Interviewer: What is the target, and where does the binder sit?

Designer: It is a SufBD core domain-containing protein of the SUF iron-sulfur cluster assembly system, from Lentilactobacillus diolivorans. The site is mainly the strands and loops at the start of the sequence shown. Every structure and outcome here is computed, and none is measured.

Interviewer: The target sequence is MLVPDNVRLHHKLNLTIDADSSHPEALTVVTVMGSNSRLSLNQDIEVSGMANCVSVIVDGTVGTSSQLNATTIVRSHQQVDMTIVANQELSAKASNNWSVMAATKGALLGDVKVNLNQTGSRAELSTLGISEDQEVGLPTEVNHLAPHTVSKVNV

The starting design, an 88-residue minibinder, is DSSLWIYLEKDKNDDDDDVKYIYIRYDDDDGDSVSIYINLSSSSIYSDDDVDVDVDGGVYTLRKKFSDGSLLSVILDKNGDVDIRLIR

This is the structural model for those sequences.
């Protein structure tokens, strides 16, 4: 997904992906935001099928003075071992409110990161990982890499 | 491999920074494809393919089934919210 400089979407954009796979699968979802832009985005990824495992990568960049409000849901109703790597990179004065939910009946392993790379960037990150009967490892971190950066993390 | 691309655009001749157009490109695993253009100002959906666009109660719905068995659904509601659904 590409958002140019100096654009605002006042409405919600909902993206739903239902993947039915009989093989090990890898999904990559990328959002690139330019500067001085605003977006509200909902992402819902459902994985099913006979695959023993799935890998999901969720990447984003939020340009200078841009705002990204996002909800990312990655789920399976089946015994699928799920690996999730989710990362957001924020430039100067950028803001990101990001909720990440992952659920499967199999093992859930992953990493959720936000990097506050430049002055005045800020993030609110909320994560929830659920497995019916298996191990859950969804480490959540925000890296403060510049002065005047602010974060809130809800796990 | 398949790919779904979403591009947001403003009117080039407008001083307004509001998004006016959403461009959607999907390519399936077999090289079948669609390009969809949403005009948020006029609440309309256009396609480069011969695809049916249903209009009911100010809600626009486009659905296309692809050669690889995937289904793309694009809905523009009366509030201007856009729902993109890909079933593979």

How do they meet?

Designer: Largely backbone to backbone. The binder's first strand pairs with target Leu2, a loop pairs with target Arg8, and its last strand runs along target Lys12 to Asp20. This design is our first reference, and a variant replaces it only by ranking better.

Interviewer: What does the substitution R88W do?

Designer: It ranks about the same, so Arg88 stays. Both residues, at the end of the last strand, make backbone hydrogen bonds to target Asp18 and Asp20. Tryptophan adds packing against target Ala19 and Leu27, to no apparent benefit.

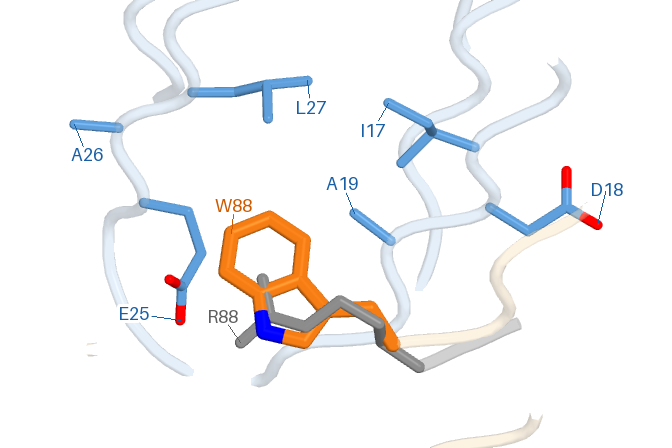
R88W near target Asp18, Ala19 and Leu27, with the old side chain gray, the new one orange and target residues blue. These views use one predicted model apiece and draw its polar contacts as dashes; the text counts only contacts that most of the models share.

Interviewer: And D1S, at the binder's amino terminus?

Designer: That ranks better and becomes the reference. Neither aspartate nor serine keeps a steady contact with the target, so the contacts don't explain the gain.

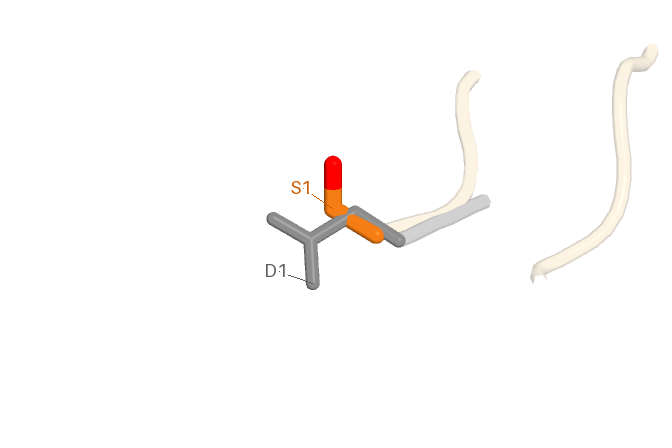
D1S, with no target residue close enough to draw.

Interviewer: How does Y7F fare?

Designer: The ranking hardly moves, and Tyr7 is kept. Either ring rests against target Leu2 from the first strand, so the hydroxyl seems dispensable. Salt bridges appear from binder Asp16 to target Arg8 and from binder Arg85 to target Asp18, without lifting the design.

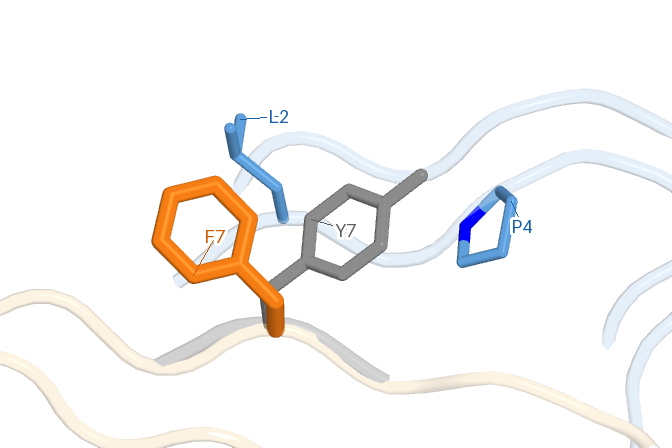
Y7F beside target Leu2 and Pro4.

Interviewer: What about L4W, L8F and G80L together?

Designer: They rank far worse and are dropped. In the reference's first strand, Leu4 grazes target Leu15, while Leu8 pairs with target Leu2 and lies against Val3. Gly80, in the last strand, brushes target His11. The variant cannot be placed reliably on the target. Each new side chain is larger, so crowding is plausible, but no single substitution can be blamed.

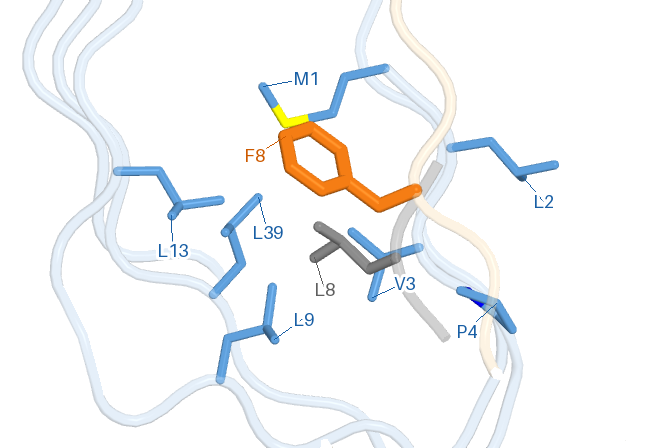
L8F among target Met1, Leu2, Val3 and Leu9.

Interviewer: What happens with Y7M?

Designer: It ranks level with the reference, which stands. Methionine covers target Leu2 as tyrosine and phenylalanine do, suggesting that this spot takes a greasy surface with or without a ring.

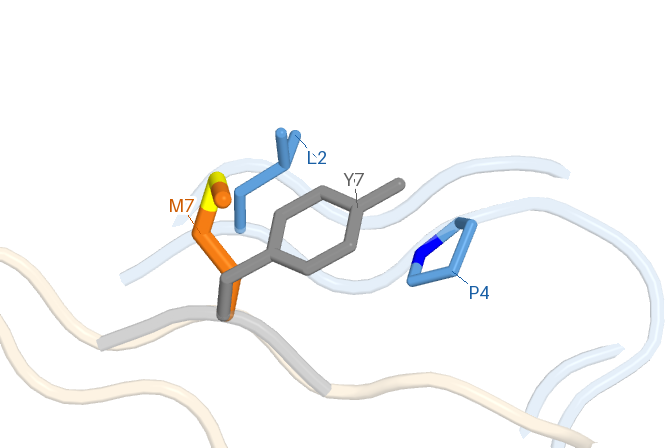
Y7M beside target Leu2 and Pro4.

Interviewer: And V19A, in the binder's loop?

Designer: This one ranks better and is carried forward. Valine lies against target Val7, Arg8 and Leu9. Alanine keeps the Leu9 contact and the backbone bond to Arg8 while giving up the other packing. My inference is that a lone methyl group lets the loop settle more comfortably.

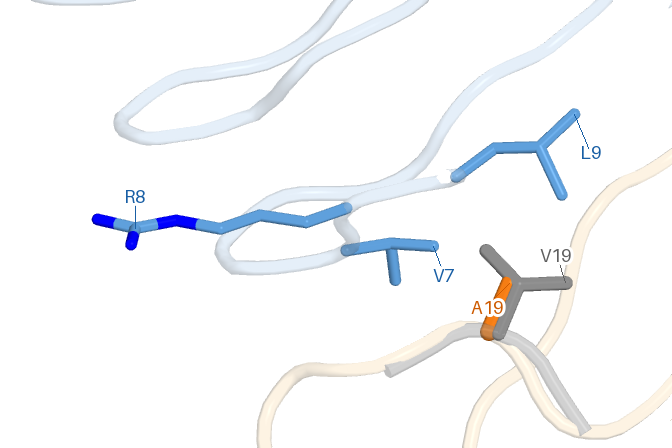
V19A facing target Val7, Arg8 and Leu9.

Interviewer: How about A19T?

Designer: Threonine ranks worse, so alanine stays. It keeps the Arg8 bond and Leu9 contact and reaches target Val7, as binder Leu8 now does. But binder Leu8 loses target Met1, Lys10 loses target Val7, and Asp17 loses target Asn6. A branched, partly polar side chain may unsettle its neighbors.

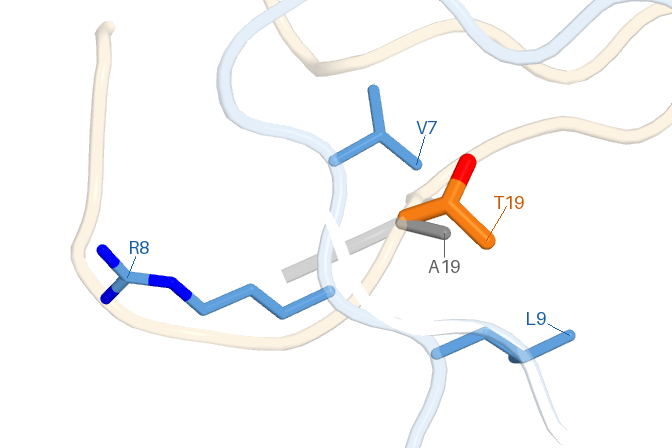
A19T facing target Val7, Arg8 and Leu9.

Interviewer: And A19S?

Designer: Serine also ranks worse and is set aside. It holds no lasting contact, and binder Lys20 takes up bonding to the backbone of target Arg8. Binder Lys10 and Asp17 lose their side-chain contacts around target Asn6 and Val7. The loop seems to slip, which suggests that a small residue must also be nonpolar to sit beside target Leu9.

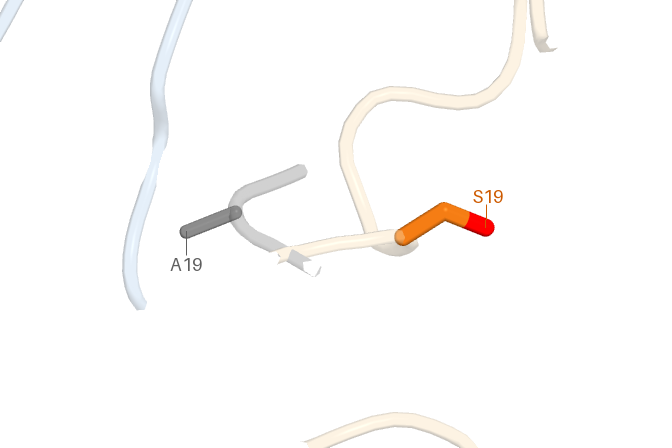
A19S, with the old binder laid onto the new pose and no target residue near enough to draw.

Interviewer: What comes of Y7F, K10L and D18R?

Designer: The combination ranks worse and is not kept. Phe7 still meets target Leu2. In the loop, Leu10 stays against target Val7 but cannot make lysine's hydrogen bond to the Asn6 backbone. Arg18 touches target His10 without aspartate's hydrogen bond, and binder Asp17 trades packing on target Asn6 for a salt bridge to Arg8. Since Y7F alone is neutral, I suspect the loop substitutions, though this trial cannot separate them.

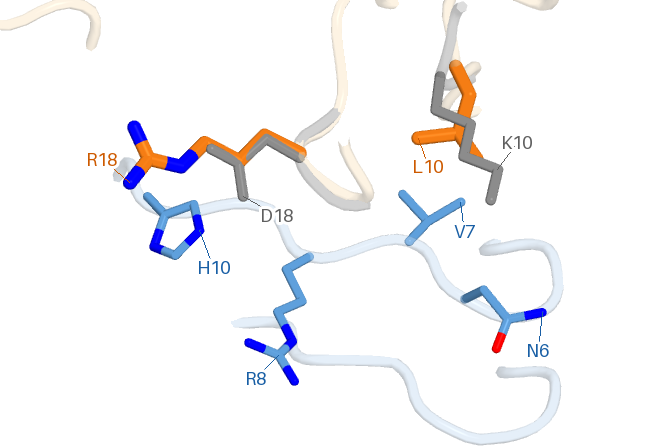
K10L and D18R near target Asn6, Val7, Arg8 and His10.

Interviewer: And L40F with D81G and R88A?

Designer: They rank worse, leaving the reference in place. Phe40, in a loop, presses on target Leu9, which leucine only skims. In the last strand, Gly81 loses aspartate's hydrogen bond to the target Lys12 backbone, and binder Val82 loses its pairing with Lys12. Ala88 keeps its backbone bonds but lacks the salt bridge that Arg88 makes to target Glu25 in this reference. Those polar losses may outweigh the added packing.

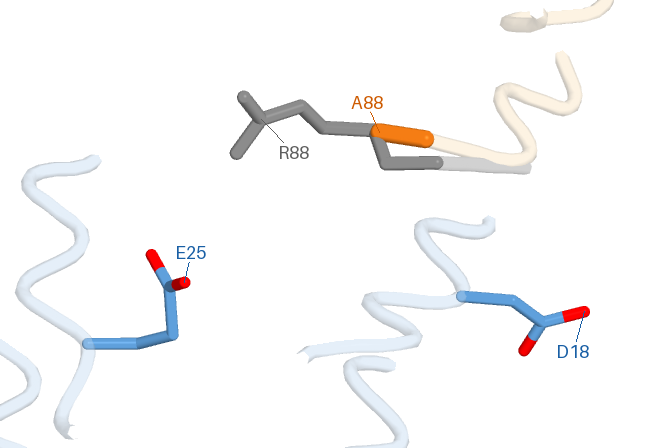
R88A near target Asp18 and Glu25.

Interviewer: What does D17N do?

Designer: It makes no real difference to the ranking and is not adopted. Like aspartate, asparagine lies against target Asn6 and pairs with the Arg8 backbone. Binder Asp18 gains a salt bridge to target Arg8, while Lys10 loses its bond to target Asn6.

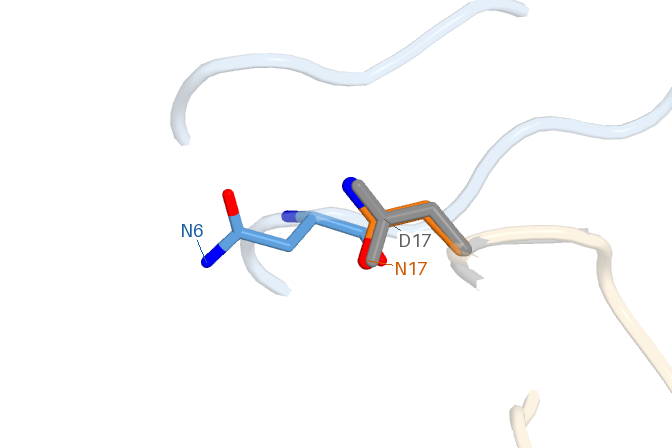
D17N beside target Asn6.

Interviewer: And D17N with S43K and D83N?

Designer: Together they rank better, giving a new reference. Asn17 keeps the same contacts, and position 43, in the fourth strand, has no steady target contact before or after. In the last strand, Asn83 hydrogen-bonds to target Asn14, where the reference's Asp83 only rests against it. Binder Leu8 also reaches target Val7, and Lys10 again loses its Asn6 bond. An amide can both donate and accept hydrogen bonds, which may suit Asn14, but that substitution is not isolated.

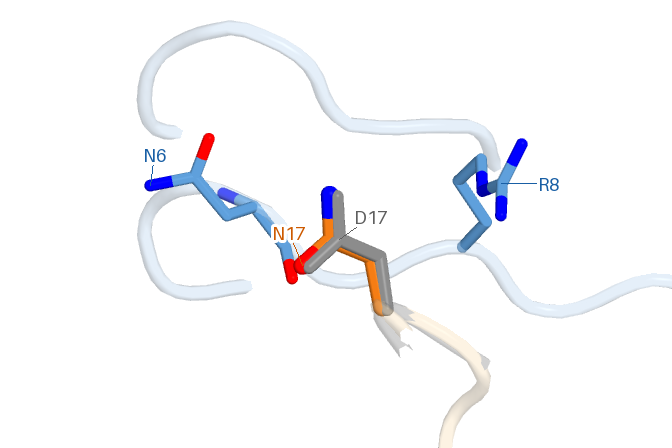
D17N near target Asn6 and Arg8.

Interviewer: What about I6L, A19R and D81Y?

Designer: That set ranks far worse and is discarded. Leu6 preserves the first strand's contacts with target Met1 and Leu2. Arg19, however, loses alanine's hold on target Arg8 and Leu9, binder Asn17 lets go of target Asn6 and Arg8, and binder Asp18 loses its bond to His10. Tyr81 leans on target His11 instead of bonding to Lys12. As with serine, binder Lys20 steps in at Arg8, so a shifted loop is a likely contributor.

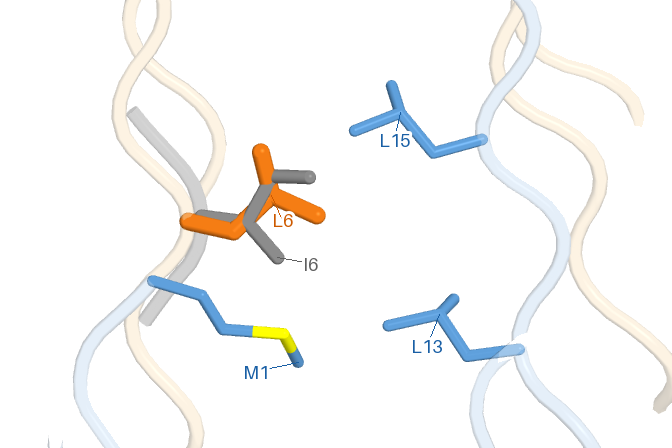
I6L near target Met1, Leu13 and Leu15.

Interviewer: How do A19L, L40F and I84E fare?

Designer: They rank far worse, and the reference holds. There, Ala19 and, lightly, Leu40 touch target Leu9, while Ile84 pairs with target Asn14 and Thr16 and lies against Leu15. The variant has no trustworthy pose. Extra bulk near Leu9 or a charge against greasy Leu15 could each be responsible.

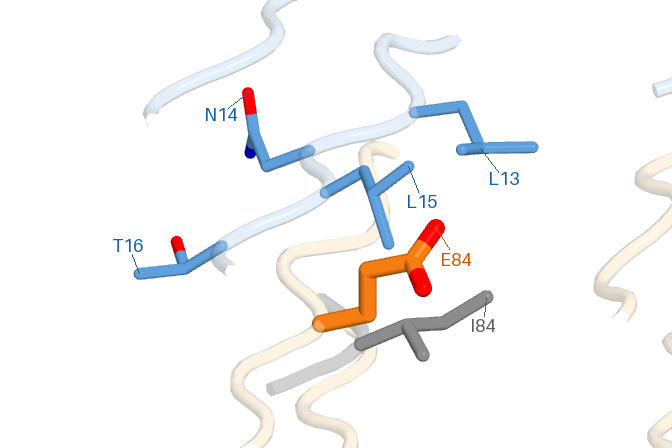
I84E near target Leu13, Asn14, Leu15 and Thr16, with the variant laid onto the earlier design's pose.

Interviewer: And K10L alone?

Designer: It ranks worse, so lysine stays. Both side chains touch target Val7, and this reference already lacks the Asn6 bond, so the contacts offer no explanation.

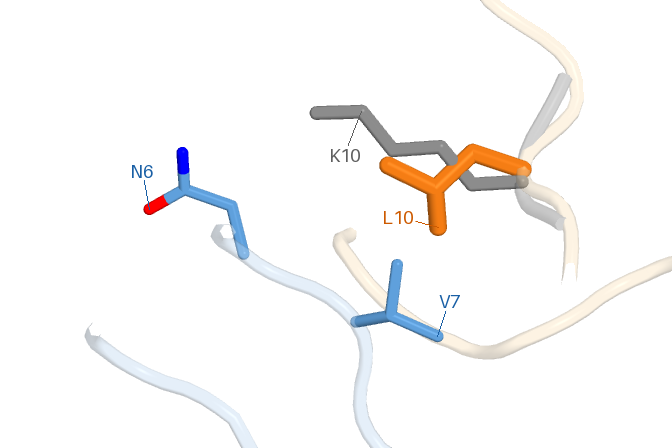
K10L near target Asn6 and Val7.

Interviewer: Which design comes out best?

Designer: The one carrying D1S, D17N, V19A, S43K and D83N. It ranks far better than the start, with a confidently predicted interface.

Its sequence is SSSLWIYLEKDKNDDDNDAKYIYIRYDDDDGDSVSIYINLSSKSIYSDDDVDVDVDGGVYTLRKKFSDGSLLSVILDKNGDVNIRLIR

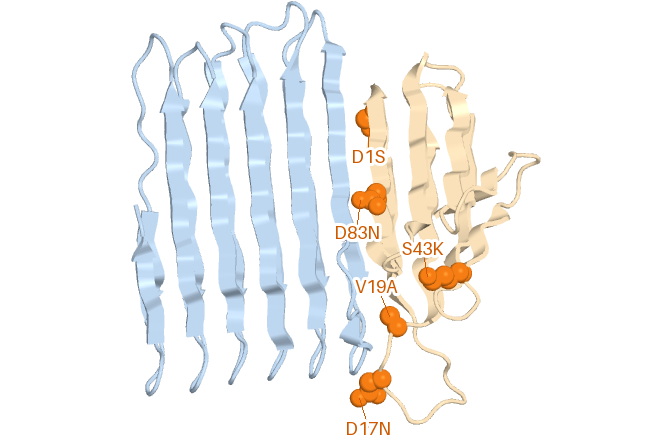
The final complex, with the target pale blue, the binder pale orange and side chains that differ from the start as orange spheres.

Interviewer: What does this target want from a binder?

Designer: The predictions favor backbone pairing: binder positions 6 and 8 with target Leu2, 17 and 19 with Arg8, and 82, 84, 86 and 88 along Lys12 to Asp20. Hydrophobic side chains at 6, 8 and 84 cover target Met1, Val3 and Leu15, and position 7 accepts tyrosine, phenylalanine or methionine. The clearest preference is for small, nonpolar alanine at 19, beside target Leu9, and lysine beats leucine at 10.

The best design also has binder Asp18 at target Arg8 and His10, Asp81 at Lys12, Asn83 at Asn14, and Arg85 and Arg88 at target Asp18 and Glu25, though their separate worth is unresolved. The predictions argue against polar or larger residues at 19 and, more tentatively, against charge at 84, replacing Asp81, or enlarging several interface residues at once.